Side Chains at the Interface of a Minibinder and a HEAT Repeat Protein

The starting design was a helical minibinder of 64 residues, modelled against a bacterial HEAT repeat domain-containing protein. None of these binders was made or tested, and all structures and binding effects are predictions.

Starting design: SAAREFLERARAAASHYLAGNISEKIFYAALESSSKRFSDQLPEREREEIIEEVIREVEERLAR

Target: MGPFRETWTKAEVEAVIARGDPAELLYVPLVVSLDPPGRVWAEQICLRLAGHPSPDVRGNALLGLGHLARIFRSLHRRRVQPAIEAGLQDRDPGVRGHASSAAEDVAWYLGWVLAGREHTRGRPVCPR

Predicted complex (target, then binder):
Amino acid sequence: MGPFRETWTKAEVEAVIARGDPAELLYVPLVVSLDPPGRVWAEQICLRLAGHPSPDVRGNALLGLGHLARIFRSLHRRRVQPAIEAGLQDRDPGVRGHASSAAEDVAWYLGWVLAGREHTRGRPVCPR
Amino acid sequence: SAAREFLERARAAASHYLAGNISEKIFYAALESSSKRFSDQLPEREREEIIEEVIREVEERLAR
């Protein structure tokens, strides 16, 4: 079993990122956002991966930012909000689904108002 | 189809779990992730049914 066992270290997460295999890497945002050692580090990992060329990796990174909003009730808005907004406009429909979930979380737990979100009230989320 | 793609992704996560590559906690998180990924493409009831099917498959494999 790789670094995704019950206990893990930041060094193990960095090793997965360094290997760069999307089949492993897509799980990193889930690991770091479900049992974060701290807000800043976990947020930075998710932000690094939110631009990844694999839609599974970047989508999970956005979903992870939503998890961190729920857990910490605080995020670095200047960095996180543009990442979520970009995800809402992503070419991949799955990334848009993950971004929508993250947008709902930051709206609910942090009170943020995001561009592109209001237009989908009462409808399925869709990109602009 | 979106349902077939969702099922395939859920089964891929299940395969990783059964192989010992991810923990049970991460397996359930991967199912949630796939559900969110398809939230605009599949009704919630259908996504729940697919998740339950995959969980049953995992439980059957573990019982052997």
């Amino acid at each position: 079993m790789g670094p995704f066992r019950e206990t893990w270290t930041k060094a193990e997460v960095e090793a997965v990122i360094a290997r760069g295999d999307p089949a492993e890497l897509l799980y990193v945002p889930l690991v770091v956002s479900l049992d974060p050692p701290g807000r800043v580090w976990a947020e930075q990992i998710c932000l690094r991966l939110a631009g990844h060329p694999s839609p599974d990796v970047r989508g999970n990174a956005l979903l992870g930012l939503g998890h961190l909003a729920r857990i910490f009730r605080s995020l670095h808005r200047r960095r996180v909000q543009p990442a979520i907004e970009a995800g809402l406009q992503d070419r991949d429909p799955g990334v848009r689904g993950h971004a929508s979930s993250a947008a709902e979380d930051v709206a609910w737990y942090l009170g943020w108002v995001l561009a592109g979100r209001e237009h989908t009230r009462g409808r399925p989320v869709c990109p602009r | 189809s979106a349902a077939r793609e969702f099922l395939e992704r859920a089964r891929a996560a299940a395969s990783h779990y059964l192989a010992g590559n991810i923990s049970e906690k991460i397996f359930y998180a991967a199912l949630e992730s796939s559900s969110k990924r398809f939230s605009d493409q599949l009704p919630e009831r259908e996504r729940e049914e697919i998740i339950e099917e995959v969980i049953r498959e995992v439980e059957e494999r573990l019982a052997r």

The binder's second helix lay across the target's helices. At one end, binder Ile26 and Ala29 met a hydrophobic patch of target Tyr27, Leu30 and Val31. Further along, binder Ser33 hydrogen-bonded to target Asn60 and His98, and binder Arg37 formed salt bridges with target Asp56 and Asp92. From the first helix, Arg9 also reached target Asp56, while loop residues Ile22 and Ser23 held target Phe4. Each design was compared with the best so far, called the parent sequence.

For the design changing isoleucine 22 to arginine and glutamate 32 to glutamine, predicted affinity fell. Binder Ile22 had rested against target Phe4 and Tyr27, but neither new side chain found a steady partner, and the backbone hydrogen bond from binder Ser23 to target Phe4 disappeared. A charged group probably suited this aromatic surface poorly, although the mutations were not separated.

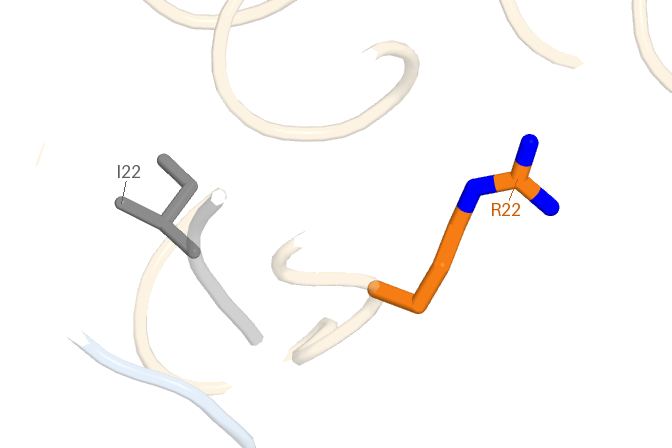
Isoleucine 22 to arginine, with the old binder overlaid on the new pose, the old side chain gray and the new orange; target residues, elsewhere blue, are too distant to appear. Only one of the repeated predictions is pictured each time, with dashes for its possible hydrogen bonds; a bond that most other predictions lack is treated as absent in the text.

Carrying alanine 13 to leucine and alanine 30 to valine, the binder was predicted to be severely impaired in binding. Both alanines had grazed target Tyr27, and Ala30 also target Leu30. The variant could not be placed reliably, suggesting too little room for one or both larger side chains.

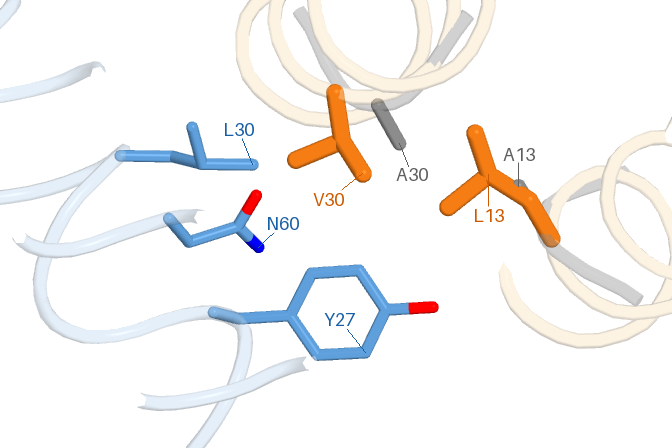
Alanine 30 to valine and alanine 13 to leucine, overlaid on the parent pose beside target Tyr27, Leu30 and Asn60.

When alanine 13 to leucine, alanine 29 to isoleucine and alanine 30 to glycine were applied, computed binding went down sharply. Binder Ala29 had leaned on target Leu30, but now no dependable complex emerged. Leu13, shared with the previous design, was a suspect, though crowding at 29 or a helix loosened by glycine could also have contributed.

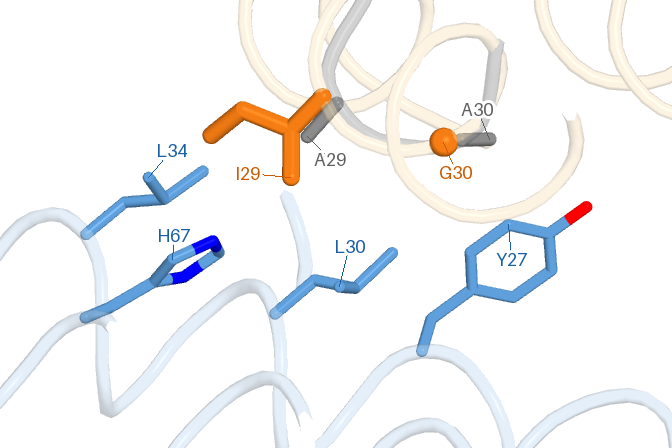
Alanine 29 to isoleucine and alanine 30 to glycine, overlaid on the parent pose beside target Tyr27, Leu30, Leu34 and His67.

The predicted effect of alanine 29 to valine, serine 33 to glycine and arginine 37 to lysine was much weaker binding. The binder's position became uncertain. Lysine preserved the positive charge, but glycine removed the hydroxyl facing target Asn60 and His98, a plausible cause that this combination could not isolate.

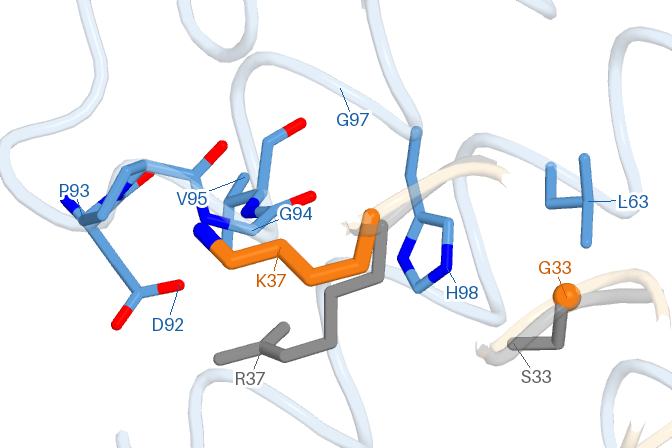
Arginine 37 to lysine and serine 33 to glycine, overlaid on the parent pose near target Asp92, Gly94 and His98.

For the variant with glutamate 32 to arginine, lysine 36 to arginine and arginine 37 to alanine, modelled affinity declined. Binder Ala37 still touched target His98 but could not pair with either aspartate, which probably contributed to the loss. Binder residue 36 traded target Ser101 for Arg128, and Arg32 on the binder had no lasting contact.

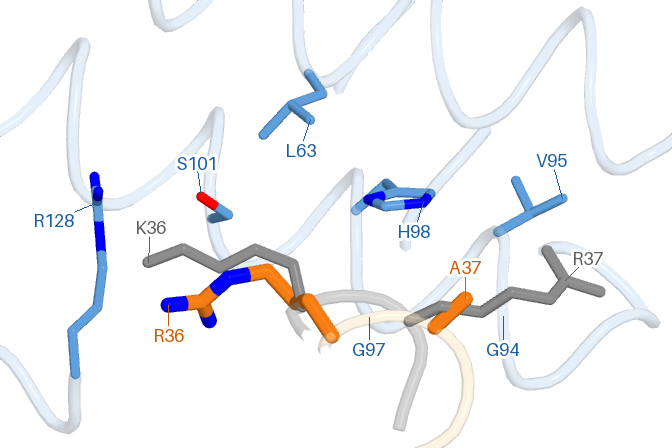
Arginine 37 to alanine and lysine 36 to arginine, with target His98, Ser101 and Arg128.

Once asparagine 21 was changed to glutamate and isoleucine 26 to leucine, the predicted interaction was strengthened. Binder Ile26 had contacted target Tyr27 and Val31, whereas Leu26 also reached target Phe4, Leu30 and Leu34. Leucine branches farther from the backbone, which apparently let it fill this patch better. Binder Glu21 only skimmed the target, making it the less likely contributor. Hydrogen bonds also appeared from binder His16 to target Tyr27 and from binder Glu32 to target His67. This design became the parent sequence.

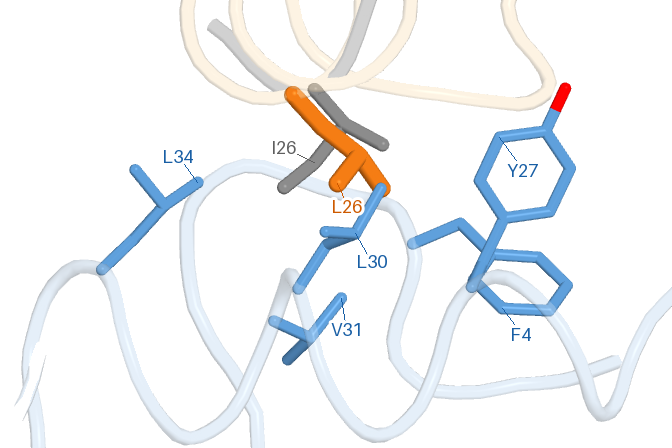
Isoleucine 26 to leucine, with target Phe4, Tyr27, Leu30, Val31 and Leu34.

For serine 23 to lysine with arginine 37 to threonine, predicted affinity fell steeply relative to the new parent sequence. Binder Lys23 kept the serine's contacts, including its backbone bond to target Phe4. Binder Thr37 hydrogen-bonded to target His98 but lacked the salt bridges, and binder Ser33 lost a hydrogen bond to that histidine. The short, neutral side chain at 37 seemed the likelier cause.

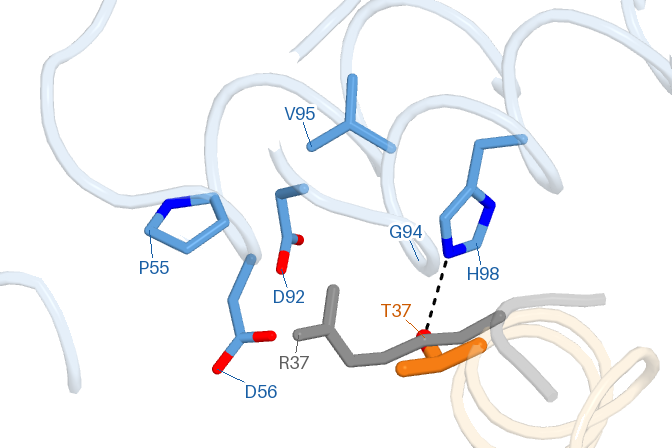
Arginine 37 to threonine, with target Asp56, Asp92 and His98.

Carrying histidine 16 to leucine, leucine 26 to arginine and glutamine 41 to isoleucine, the binder was greatly impaired in computed binding. No reliable arrangement was found. Binder Leu16 could not supply the histidine's hydrogen bond to target Tyr27, and binder Arg26 would have pushed a charge into the hydrophobic patch, presumably at high cost.

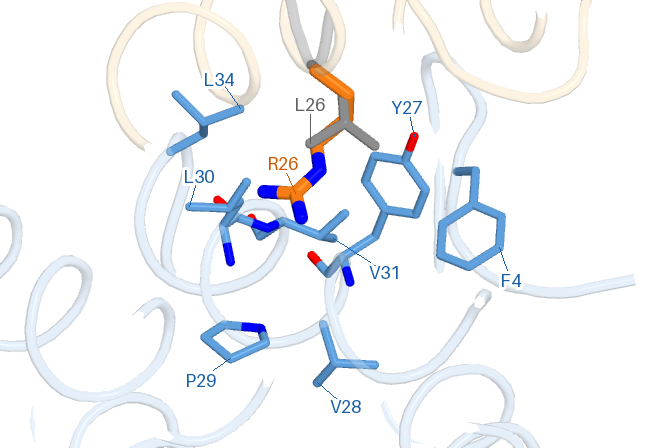
Leucine 26 to arginine, overlaid on the parent pose among target Phe4, Tyr27, Leu30, Val31 and Leu34.

When alanine 13 to valine, glycine 20 to glutamine and arginine 37 to valine were applied, predicted binding went far down. Binder residue 13 still grazed target Tyr27, and residue 20 kept its backbone hydrogen bond to target Arg5. Binder Val37 retained packing against target Gly94 and His98 without the salt bridges, suggesting that packing alone was insufficient there.

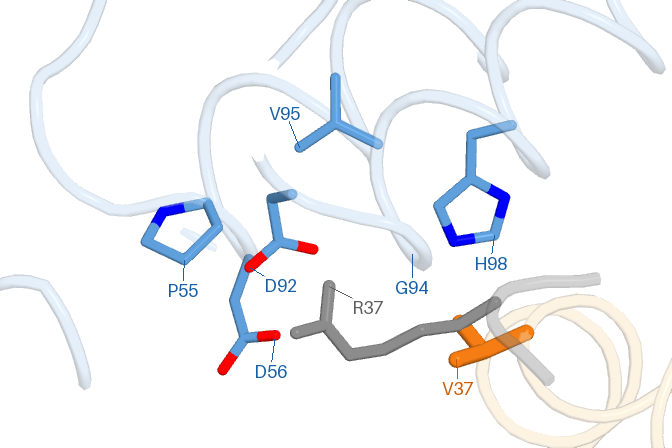
Arginine 37 to valine, with target Asp56, Asp92, Gly94 and His98.

The expected effect of alanine 29 to glycine, serine 35 to aspartate and arginine 37 to lysine was stronger binding. Binder Lys37 kept the salt bridge to target Asp56 but not that to Asp92. Binder Gly29 only brushed target Leu34, where alanine had packed, residue 35 remained without a steady partner, and binder His16 lost its hydrogen bond to target Tyr27. The contacts therefore did not explain the gain. All three mutations were carried into the parent sequence.

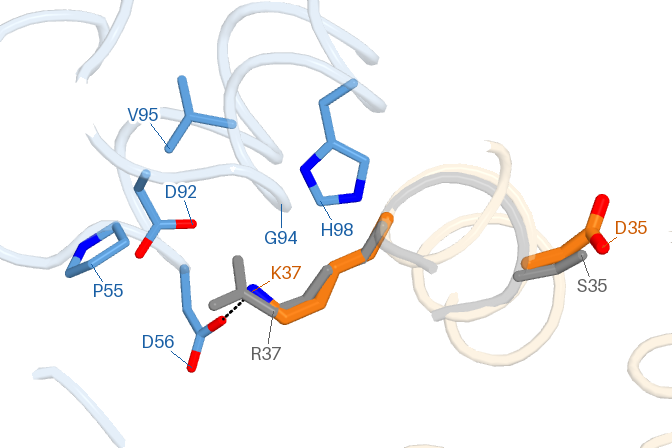
Arginine 37 to lysine and serine 35 to aspartate, with target Asp56, Asp92, Gly94 and His98.

For the variant with glutamate 24 to lysine and glutamate 44 to lysine, modelled affinity held steady. Binder Glu24 had only skirted target Glu6, and neither Glu44 nor the new lysines engaged the target, which probably made the charge reversals tolerable. Neither was kept.

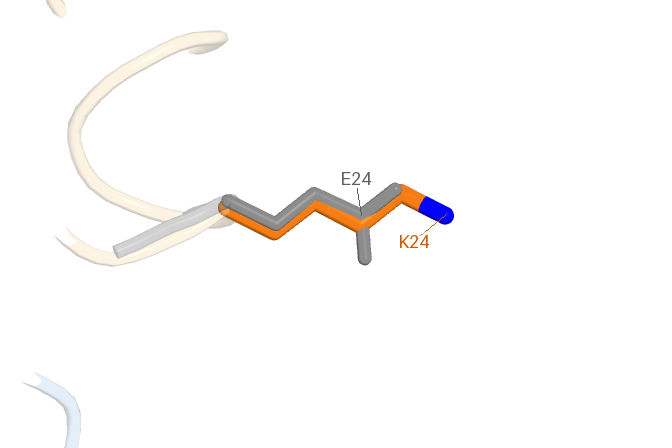
Glutamate 24 to lysine, with no target residue near enough to draw.

Once histidine 16 was changed to threonine, glycine 20 to glutamate and glutamine 41 to tyrosine, the predicted interaction was badly undermined. The original residues had lain by target Tyr27, Arg5 and Pro93, respectively. With no trustworthy model of the new complex, the loss could not be traced to any one site.

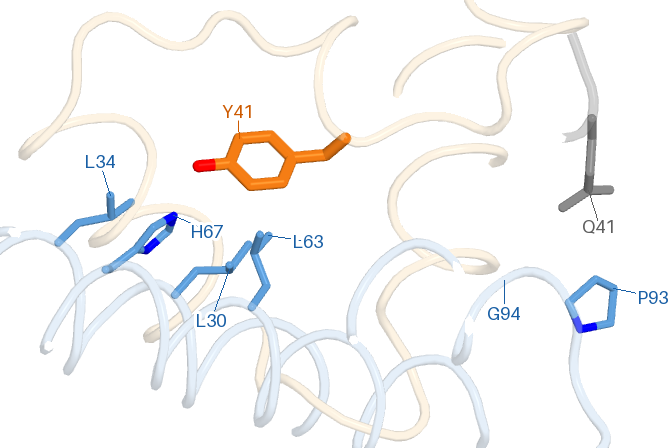
Glutamine 41 to tyrosine, overlaid on the parent pose, with target residues including Pro93 and Gly94.

For serine 23 to valine with serine 33 to valine, computed affinity fell greatly. The binder had no convincing placement. Its residue 23 had bonded through the backbone, which valine could in principle still do, whereas Ser33 had offered a hydroxyl to target Asn60 and His98. As with the earlier glycine, losing that hydroxyl was a plausible explanation.

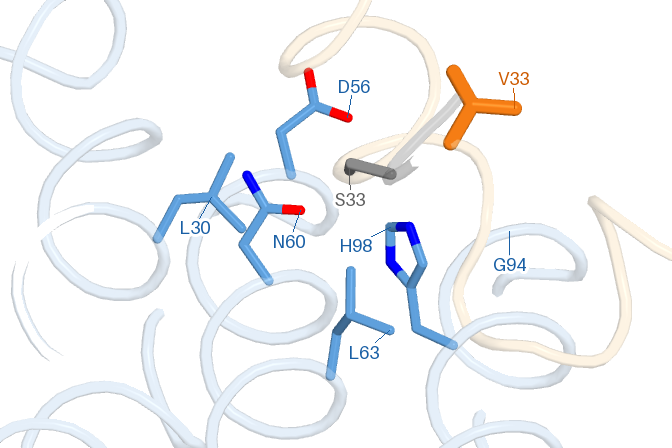
Serine 33 to valine, overlaid on the parent pose near target Leu30, Asn60 and His98.

Carrying arginine 9 to methionine and glutamate 44 to lysine, the binder was essentially unchanged in predicted binding. Its Met9 gave up the salt bridge to target Asp56, and residue 44 stayed out of contact. That bridge appeared dispensable, perhaps because binder Lys37 paired with the same aspartate. The parent sequence was retained.

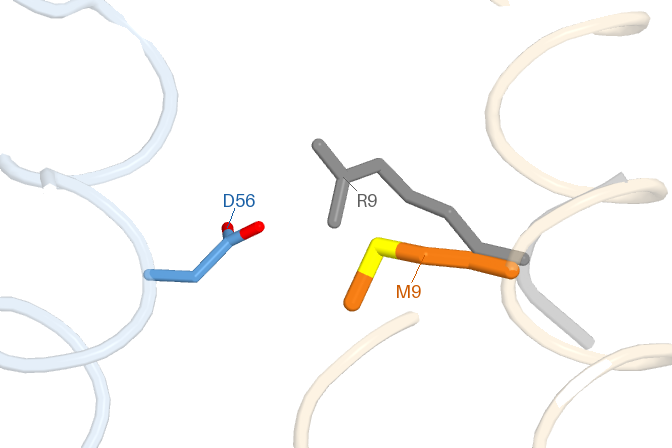
Arginine 9 to methionine, with target Asp56.

When glutamate 32 to aspartate and aspartate 40 to glycine were applied, modelled binding stayed about flat. The binder's shorter Asp32 lost the hydrogen bond to target His67, suggesting that it contributed little, and residue 40 had no steady contact in either form. Neither mutation was adopted.

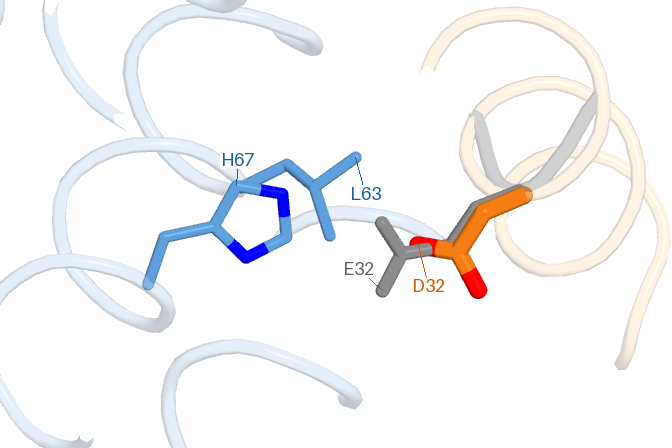
Glutamate 32 to aspartate, with target Leu63 and His67.

The predicted effect of arginine 9 to leucine, glutamate 21 to alanine and lysine 36 to aspartate was far weaker binding. Binder Glu21 had touched target Met1, and binder Lys36 had lain against target Leu63 and Ser101, but the variant adopted no clear pose. Since methionine had been tolerated at 9, suspicion fell more on the short, acidic replacement at 36, without proof.

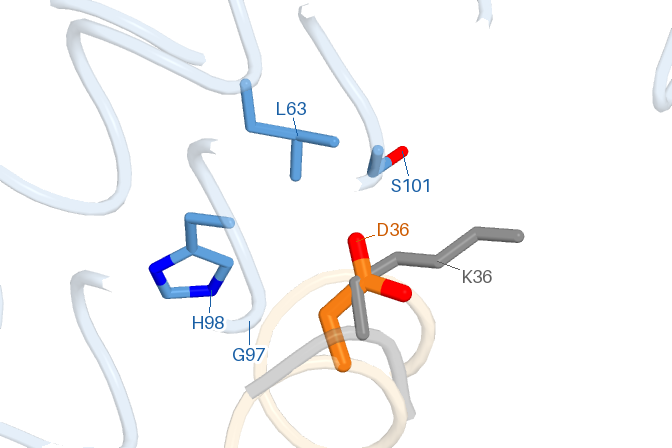
Lysine 36 to aspartate, with target Leu63, Gly97, His98 and Ser101.

For the variant with arginine 9 to lysine and leucine 26 to alanine, computed affinity declined. Binder Lys9 preserved the salt bridge to target Asp56, but Ala26 scarcely reached target Val31 and left the rest of the leucine's contacts unmade. Lost hydrophobic packing was the probable cause.

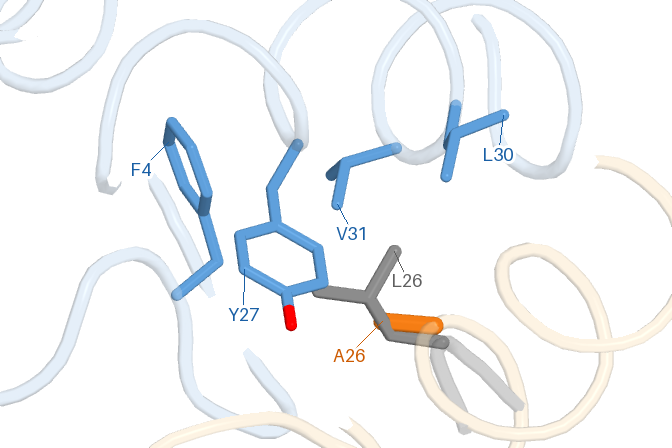
Leucine 26 to alanine, with target Phe4, Tyr27, Leu30 and Val31.

Once glycine 20 was changed to tyrosine, lysine 36 to tyrosine and lysine 37 to tryptophan, the modelled interaction was severely undermined. No credible complex remained. Tryptophan could not replace the salt bridge to target Asp56, and the rings at 36 and 37 may have crowded the target helix bearing Gly94, His98 and Ser101.

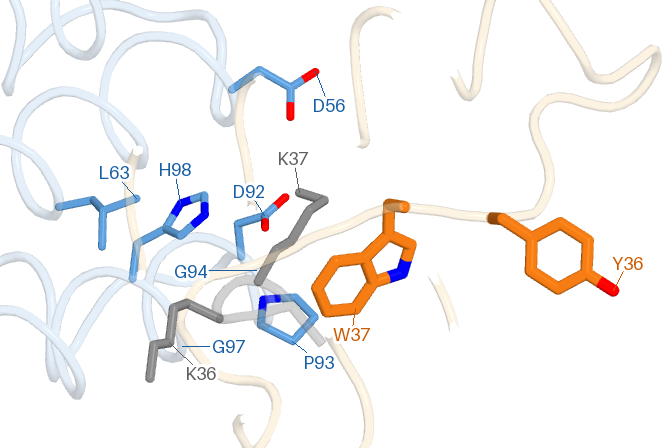
Lysine 36 to tyrosine and lysine 37 to tryptophan, overlaid on the parent pose near target Asp56, Leu63, Gly94 and His98.

The best design thus combined asparagine 21 to glutamate, isoleucine 26 to leucine, alanine 29 to glycine, serine 35 to aspartate and arginine 37 to lysine. It was predicted to bind far better than the starting design, with a confidently modelled interface.

Final design: SAAREFLERARAAASHYLAGEISEKLFYGALESSDKKFSDQLPEREREEIIEEVIREVEERLAR

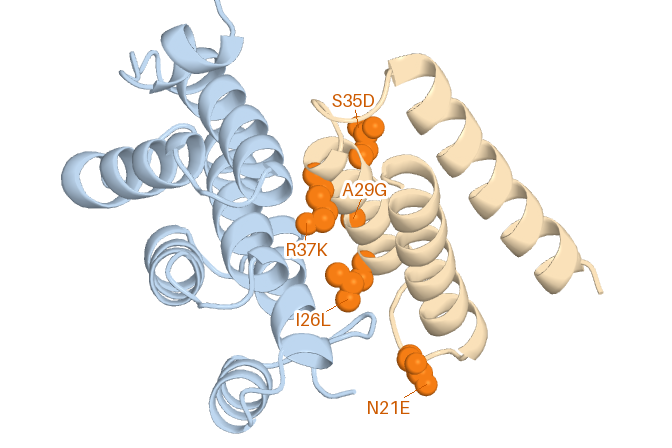
The final complex, with the target pale blue, the binder pale orange and the mutated side chains as orange spheres.

Against this target, the predictions favored leucine at binder position 26, covering target Phe4, Tyr27, Leu30 and Val31, and a long, positive side chain at 37, paired with target Asp56. They also supported keeping a small hydroxyl side chain at 33 for target Asn60 and His98, a hydrophobic residue at 22 and a backbone hydrogen bond at 23 for target Phe4, and lysine at 36. Binder positions 9, 24, 32, 40 and 44 tolerated some change. Because mutations always came in groups, these preferences remained inferences. With that caution, the predictions favored avoiding arginine or alanine at 26, a charge at 22, neutral residues at 37, and added bulk at 13, 29 and 30.